The site is marked by a single glutamate that sits close to several lysines, an acidic spot on a largely basic surface. It belongs to the co-chaperonin GroES of bacteria, the target of the nanobody described here, which caps the folding chamber of the chaperonin GroEL. All structures, and all effects on binding, were calculated by a prediction model; none was measured at the bench.

The target sequence was: MKIRPIGKRVLIKLIKEEEKTASGIILPGAGDKDKPNMGEVIAVGTGEDMPNIKPGEKIIYSKYAGTEIKDGEEKYLVLNIEDVLAIID

The starting nanobody was: QVQLVESGGGLVQPGGSLRLSCAASGFIFDFYDMNWYRQVPGQGLEWVTSIDDDGDTYYADSVKGRFTVSRDNPKSTVSLQMNSLKPEDTGVYYCMARHIVRGDLKHWGQGTQVTVSS

The predicted pose of the binder on its target:
Amino acid sequence: MKIRPIGKRVLIKLIKEEEKTASGIILPGAGDKDKPNMGEVIAVGTGEDMPNIKPGEKIIYSKYAGTEIKDGEEKYLVLNIEDVLAIID
Amino acid sequence: QVQLVESGGGLVQPGGSLRLSCAASGFIFDFYDMNWYRQVPGQGLEWVTSIDDDGDTYYADSVKGRFTVSRDNPKSTVSLQMNSLKPEDTGVYYCMARHIVRGDLKHWGQGTQVTVSS
Repeated sequence: MKIRPIGKRVLIKLIKEEEKTASGIILPGAGDKDKPNMGEVIAVGTGEDMPNIKPGEKIIYSKYAGTEIKDGEEKYLVLNIEDVLAIID
Repeated sequence: QVQLVESGGGLVQPGGSLRLSCAASGFIFDFYDMNWYRQVPGQGLEWVTSIDDDGDTYYADSVKGRFTVSRDNPKSTVSLQMNSLKPEDTGVYYCMARHIVRGDLKHWGQGTQVTVSS
């Protein structure tokens, strides 16, 4: 399935960070640790005031933002552009 | 309707094994980390193990090497294989789903009783 965001929206795929340190394993059940809120831009919608964001770029987005889309085994989020906080170079 | 239903609990002798299962419905399972907690008599809830959305596993020290958590995303289930059970493992075991983006969004099961008695 090919997803094309409409309006001031971006489609992202979630990015995993390496979670291991020299000291061991992160224990998510011992505390309510959140997943990193980063994603790779897959597609960009059309909007007059869209920032200069391109497919292939990595972004940081607002916690709790996004509409979940599952396509087979792939997990995506559709974000409103105001929920994109930063581009990671 | 969101549901998590645990099963597989029961009475077992020390050194025995049990396999718990948790069936999920009403939400997109792949977007959740899955967790097992237990309520041990005379104590609060204790974290036991977690398996994140990528399948990476994490264990409390008290169960490491004896318990194995796994998930089956197509079937929306998480399982807990408990080996070498000890009386201190006795308790009510709860399945909990935590959203990977909306970290305060959690769903809890009703629990299943595990009793390890000599």

Residues were numbered sequentially along each chain, not by an antibody scheme. The glutamate is Glu68 of the target, and its basic neighbours include Lys70 and Lys75, with Lys16 and Lys35 also within the binder's reach. In the starting model, the nanobody's first loop (CDR1) placed Phe31 over Glu68, Ile69 and Lys75. Its second loop (CDR2) offered Asp53 and Asp54 to the lysines. The third loop (CDR3) ran from Arg98, near the target's Asp32 and Asp34, to Arg102 and Asp104, beside the target's Tyr64. Each variant below carried one replacement and was compared with the incumbent, the best design at that point.

The first variant carried F31K in CDR1, and it was predicted to weaken binding. Phe31 had lain against the target's Glu68, Ile69 and Lys75, whereas the model could not place the new lysine reliably. A plausible reason is the loss of a large, nonpolar ring, which a charged, flexible chain does not replace. The starting design remained the incumbent.

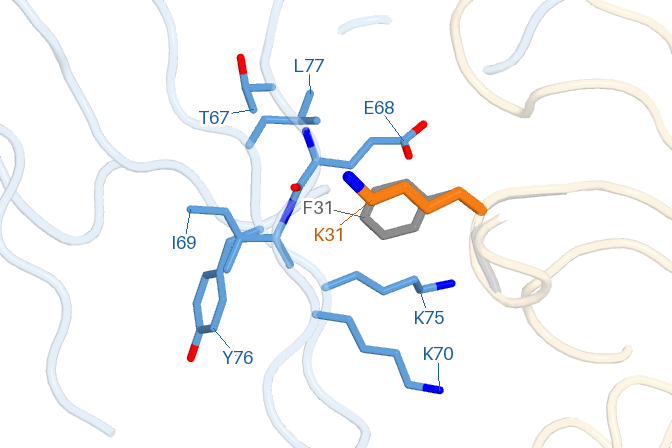
In this close-up of F31K, the old phenylalanine is gray, the new lysine orange and the target's residues, among them Glu68, Ile69 and Lys75, blue. The close-ups each come from a single predicted structure, whose polar contacts are dashed; the text goes by what most predictions agree on, which may be fewer bonds.

The next replacement was D53Q, in CDR2, and the variant ranked worse than the incumbent. Asp53 had formed salt bridges with three target lysines, Lys16, Lys35 and Lys75. Glutamine is similar in shape but carries no charge, so the loss of that attraction probably mattered; its own position was not predicted with confidence. The incumbent was kept.

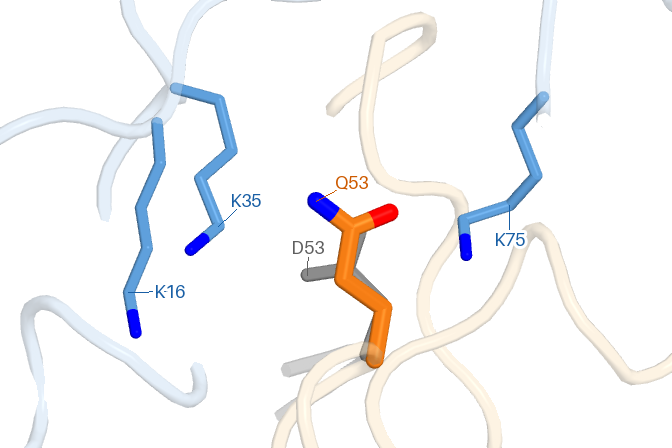
The D53Q close-up shows the old and new side chains with the target's Lys16, Lys35 and Lys75.

In CDR3, I100G was tested, and the modelled interface deteriorated. Ile100 had rested on the target's Lys35. Glycine has no side chain with which to make such a contact, which may explain the result, although the model gave no dependable arrangement for the variant. The starting design stayed in place.

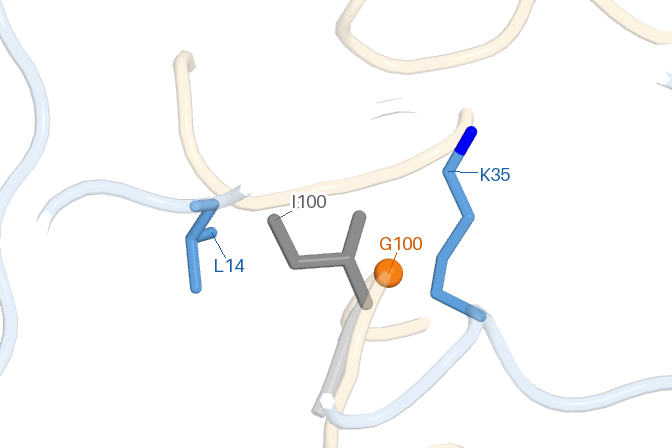
The I100G close-up shows residue 100 before and after replacement, near the target's Leu14 and Lys35.

The replacement R102F, further along CDR3, left computed binding about level with the incumbent. Arg102 had touched only the target's Tyr64, while Phe102 reached Asn37, Tyr61, Lys63 and Tyr64 in a shifted pose. The binder's Asp104 gained a salt bridge with Lys63 but no longer packed against Tyr64, and the side chain of Arg98 lost its hydrogen bond to the backbone of Lys33. Gains and losses may have roughly cancelled. The variant was not carried forward.

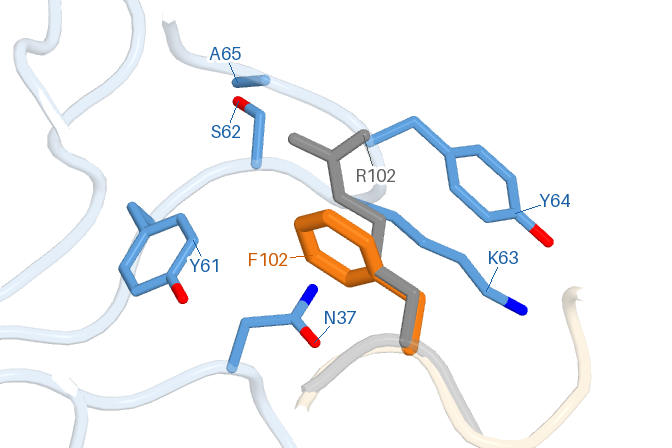
The R102F close-up shows the old and new side chains beside the target's Asn37, Tyr61, Lys63 and Tyr64.

Position 53 was then given a large aromatic residue, D53W, and the variant was predicted to destabilize the complex relative to the incumbent. The aspartate's salt bridges with the target's Lys16, Lys35 and Lys75 had no counterpart that could be modelled securely. As tryptophan is uncharged, its size probably did not make up for the missing negative charge. The incumbent did not change.

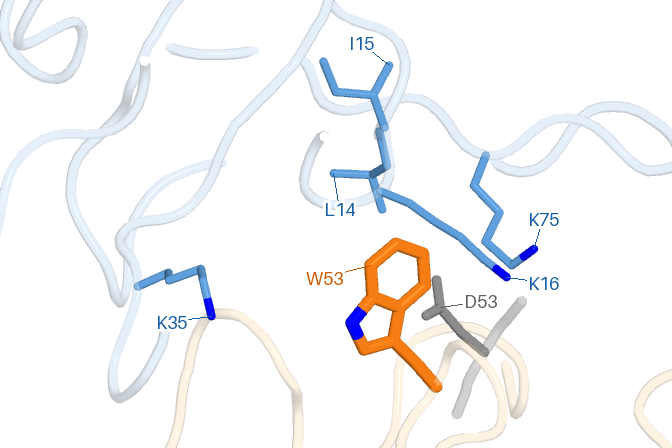
The D53W close-up shows the old and new side chains among the target's Lys16, Lys35 and Lys75.

F31H returned to CDR1, and computed binding went down by a large margin. The phenylalanine's contacts with the target's Glu68, Ile69 and Lys75 gave way to a histidine whose placement remained uncertain. Histidine is aromatic too, but its ring is smaller and more polar, and that may suit this spot poorly. The starting design was retained.

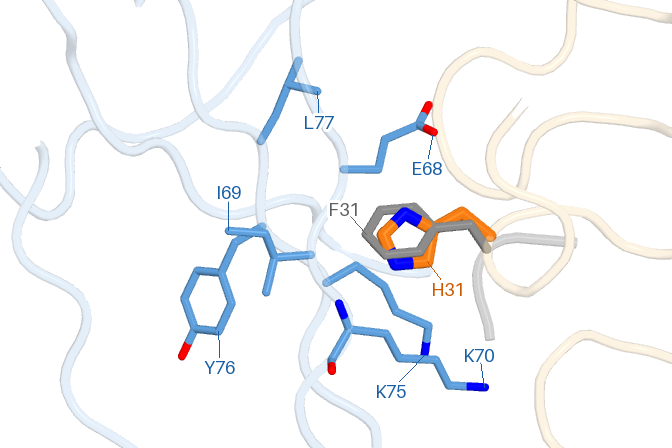
The F31H close-up shows both side chains with the target's Glu68, Ile69 and Lys75.

With I100E, an acid took the place of the CDR3 isoleucine, and the variant ranked worse. Ile100 had packed against the target's Lys35, and no firm position emerged for the glutamate. Opposite charge alone might have been expected to help near lysines, so the loss of a nonpolar side chain was perhaps the greater effect. The incumbent stood.

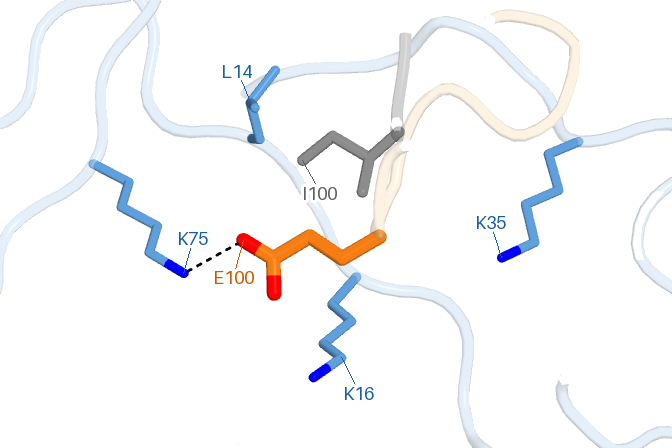
The I100E close-up shows the old and new side chains near the target's Leu14, Lys16, Lys35 and Lys75.

D53Y placed a tyrosine in CDR2, and it was predicted to weaken binding. Once more, the three salt bridges to the target's Lys16, Lys35 and Lys75 were given up, and the new side chain could not be located with assurance. Tyrosine is polar but normally neutral, which is consistent with a need for negative charge here. The design to beat was still the starting one.

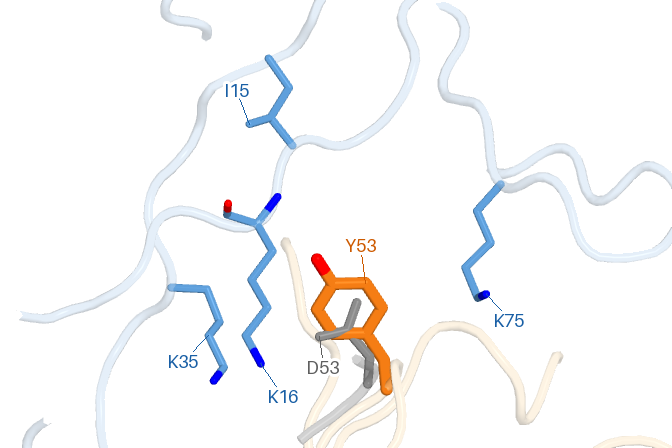
The D53Y close-up shows the old and new side chains with the target's Lys16, Lys35 and Lys75.

I100Q put a neutral, polar side chain at position 100, and the modelled interface deteriorated. The isoleucine's contact with the target's Lys35 was lost without a trustworthy replacement. Glutamine is comparable in length but more polar, so the site may favor a nonpolar residue at this point. The incumbent was left unaltered.

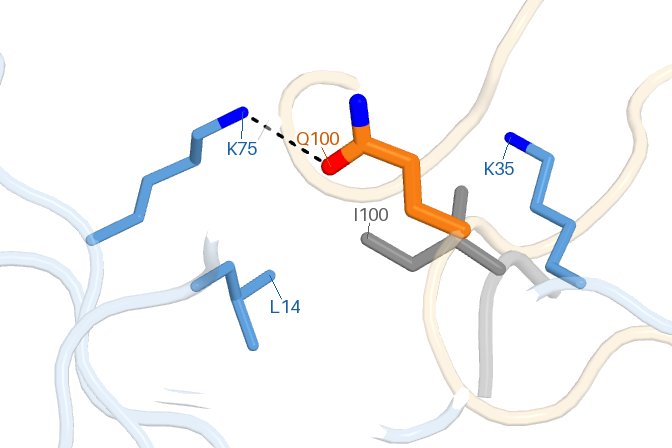
The I100Q close-up shows the old and new side chains near the target's Leu14, Lys35 and Lys75.

At the start of CDR3, R98W made no clear difference to predicted binding. Arg98 had packed on the target's Asp32, formed a salt bridge with Asp34 and hydrogen-bonded through its side chain to the backbone of Lys33. Trp98 rested on Lys35 instead, in a shifted pose, and the backbone of the binder's His99 gained a hydrogen bond to Lys35. The new contacts may have compensated for the lost charge pairing. The variant was not adopted.

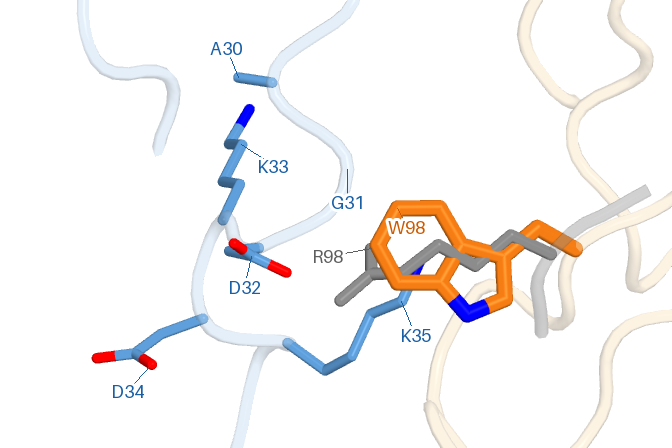
The R98W close-up shows the old and new side chains with the target's Asp32, Lys33, Asp34 and Lys35.

R102T, again in CDR3, was predicted to strengthen binding, and this variant became the incumbent. Where Arg102 had met only the target's Tyr64, Thr102 touched Lys63 and Tyr64 and formed a hydrogen bond with Asn37. The pose shifted, and the binder's Asp53 and Ile100 both came to rest on Lys16. Asp104 and Arg98 changed their contacts just as they had with R102F, so those changes do not account for the advantage. A small, polar side chain that could hydrogen-bond may have been the better fit.

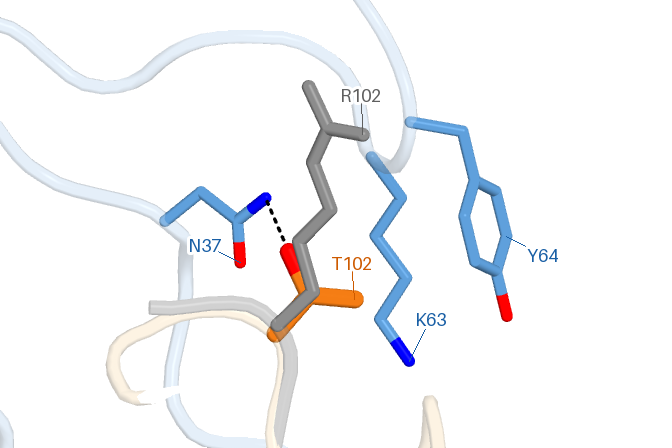
The R102T close-up shows the old and new side chains beside the target's Asn37, Lys63 and Tyr64.

On this new background, F31M was tried, and it ranked far worse. Phe31 now touched the target's Leu14 as well as Glu68, Ile69 and Lys75, but the methionine could not be positioned with any certainty. Methionine is nonpolar and fairly long, so what it lacked was probably the aromatic ring. The design with Thr102 was kept.

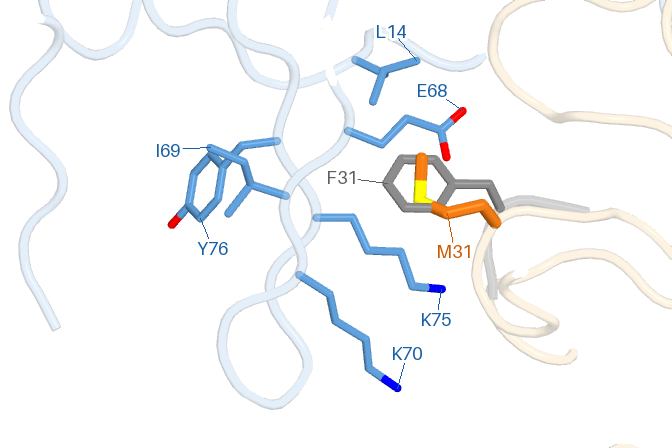
The F31M close-up shows the old and new side chains with the target's Leu14, Glu68, Ile69 and Lys75.

H99Y, in CDR3, was predicted to destabilize the complex. Locally little seemed amiss: His99 had hydrogen-bonded to the target's Glu68, and Tyr99 kept that bond and added packing on the same residue. The pose shifted, however. Phe31 lost its contact with Leu14, and Asp53 and Ile100 lost theirs with Lys16, while Val101 gained one with Tyr61. The contacts do not settle the cause. The incumbent remained.

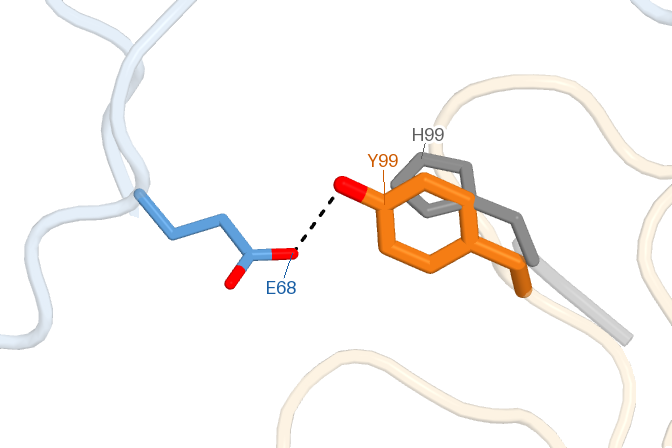
The H99Y close-up shows the old and new side chains at the target's Glu68.

The replacement F31L brought a large fall in computed binding. The ring had covered the target's Leu14, Glu68, Ile69 and Lys75, and the model offered no convincing placement for leucine. Being nonpolar was evidently not sufficient in the predictions; the smaller, non-aromatic side chain probably filled the space less well. The incumbent was unchanged.

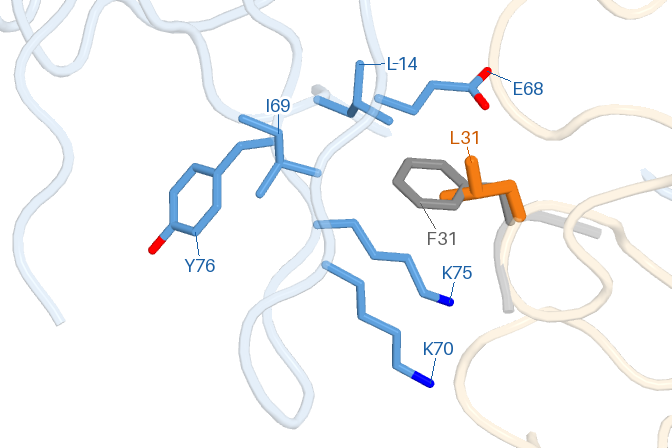
The F31L close-up shows the old and new side chains with the target's Leu14, Glu68, Ile69 and Lys75.

F31V, with a still shorter side chain, also ranked far worse. The same four target residues, Leu14, Glu68, Ile69 and Lys75, lost their phenylalanine partner, and valine's own contacts could not be assigned. Its small size and lack of a ring offer a likely reason. The design with Thr102 was carried on.

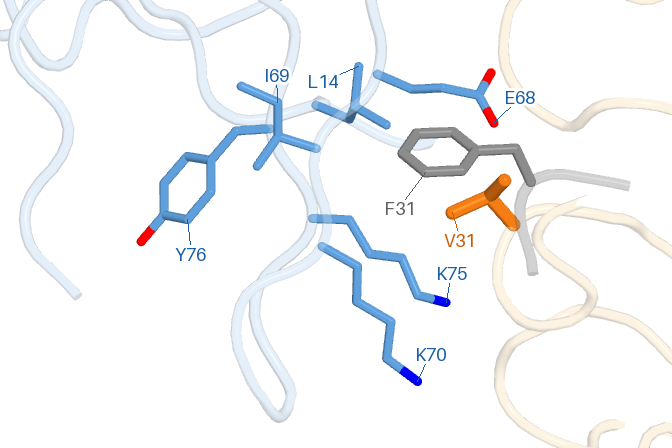
The F31V close-up shows the old and new side chains with the target's Leu14, Glu68, Ile69 and Lys75.

Next to Thr102 in CDR3, V101F was introduced, and the modelled interface improved; the variant became the incumbent. Val101 had touched only the target's Leu14 and Asn37. Phe101 packed against Ile12, Lys13, Leu14, Tyr61, Lys75, Tyr76 and Leu77, and its backbone hydrogen-bonded to Tyr61. Some contacts with Leu14 and Lys16 made by other binder residues were lost, but the larger aromatic side chain probably more than repaid them.

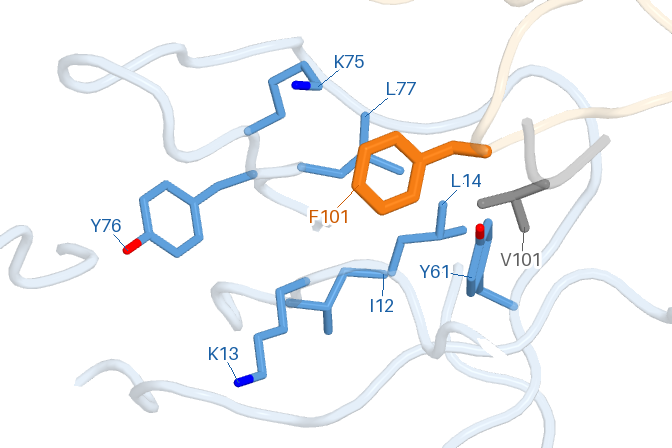
The V101F close-up shows the old and new side chains among the target's Ile12, Leu14, Tyr61, Tyr76 and Leu77.

F31E was then tested against the design with Phe101 and Thr102, and it was predicted to weaken binding greatly. Phe31 had by now settled on the target's Glu68, Ile69, Lys70 and Lys75. The glutamate had no reliable pose, and although lysines lay nearby, its charge evidently did not stand in for the lost nonpolar ring. The incumbent was retained.

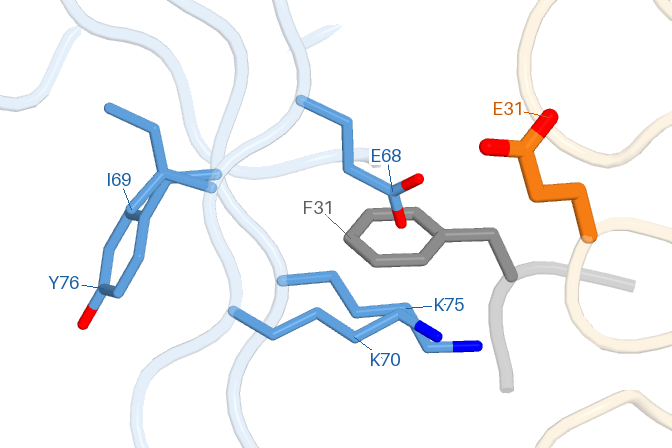
The F31E close-up shows the old and new side chains with the target's Glu68, Ile69, Lys70 and Lys75.

At position 101, F101I ranked far worse than the incumbent. Isoleucine touched only the target's Leu14 and Asn37, the same pair that valine had met, and the backbone hydrogen bond to Tyr61 disappeared. His99 also stopped packing on Glu68, while Asp104 gained a hydrogen bond to Tyr64. Isoleucine is nonpolar, so the reach of the aromatic ring was probably what it could not match. Phe101 stayed.

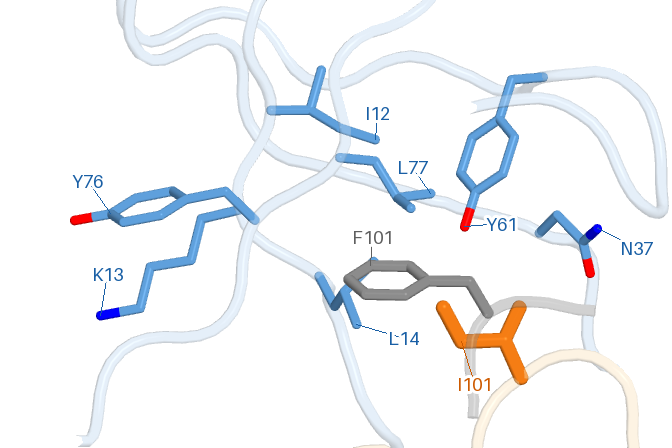
The F101I close-up shows the old and new side chains with the target's Ile12, Leu14, Asn37, Tyr61 and Leu77.

K106Y, near the end of CDR3, lowered computed binding. Lys106 had formed a salt bridge with the target's Asp32; Tyr106 lay on Pro28 instead. The binder's Trp47 and Trp108 gained contacts with Ala22 and Pro28 respectively, yet these did not offset the change, perhaps because a favorable charge pair had gone. The incumbent held.

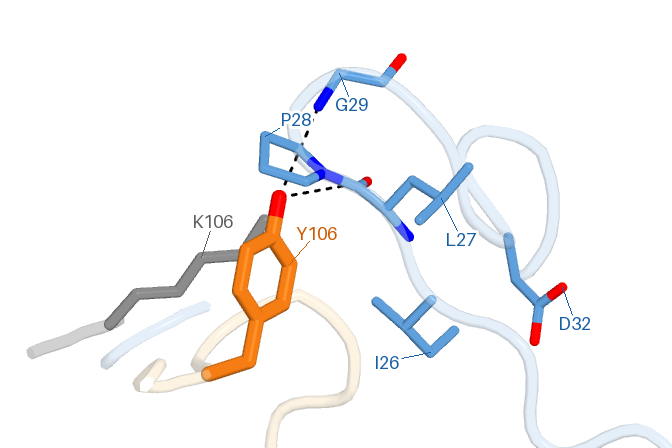
The K106Y close-up shows the old and new side chains near the target's Pro28 and Asp32.

The overall best was therefore the starting nanobody with R102T and V101F, which ranked far better than the start, with a moderately confident predicted interface.

The final sequence was: QVQLVESGGGLVQPGGSLRLSCAASGFIFDFYDMNWYRQVPGQGLEWVTSIDDDGDTYYADSVKGRFTVSRDNPKSTVSLQMNSLKPEDTGVYYCMARHIFTGDLKHWGQGTQVTVSS

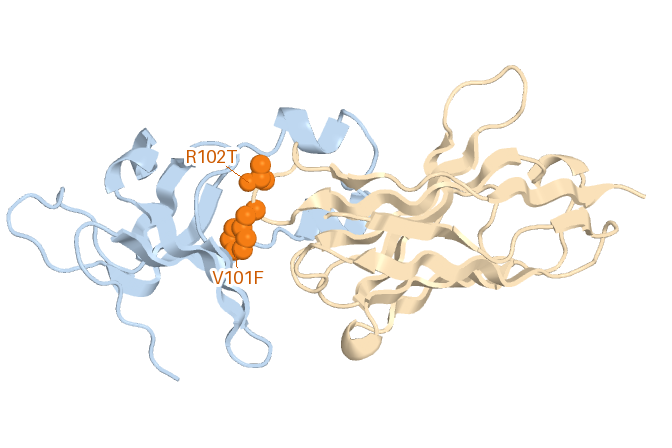
The whole final complex is shown with the target pale blue, the binder pale orange and the side chains that differ from the start as orange spheres.

Taken together, the predictions favored a binder that set aromatic rings on the nonpolar parts of this site and acids beside its lysines. At position 31, phenylalanine was preferred to lysine, histidine, methionine, leucine, valine and glutamate; tyrosine and tryptophan were not tried. Position 101 also favored phenylalanine, which met the target's Ile12, Leu14, Tyr61 and Leu77, over valine or isoleucine. Position 100 called for a nonpolar side chain, as glycine, glutamate and glutamine all ranked worse than isoleucine.

Position 53 needed a negative charge facing Lys16 and Lys75, and uncharged residues, large or small, were best avoided there. Lys106 was favored opposite Asp32, at least over tyrosine. At position 102, small, polar threonine was preferred to arginine or phenylalanine, though the reason is less certain because the pose moved and threonine's hydrogen bond passed from Asn37 to the backbone of Tyr64 in the final model. Histidine was the safer choice over tyrosine at position 99, for reasons the contacts leave open, while position 98 appeared to accept either arginine or tryptophan in the starting design. The main things to avoid were losing the ring at position 31 or 101, and trusting charge alone to replace nonpolar contact at position 31 or 100.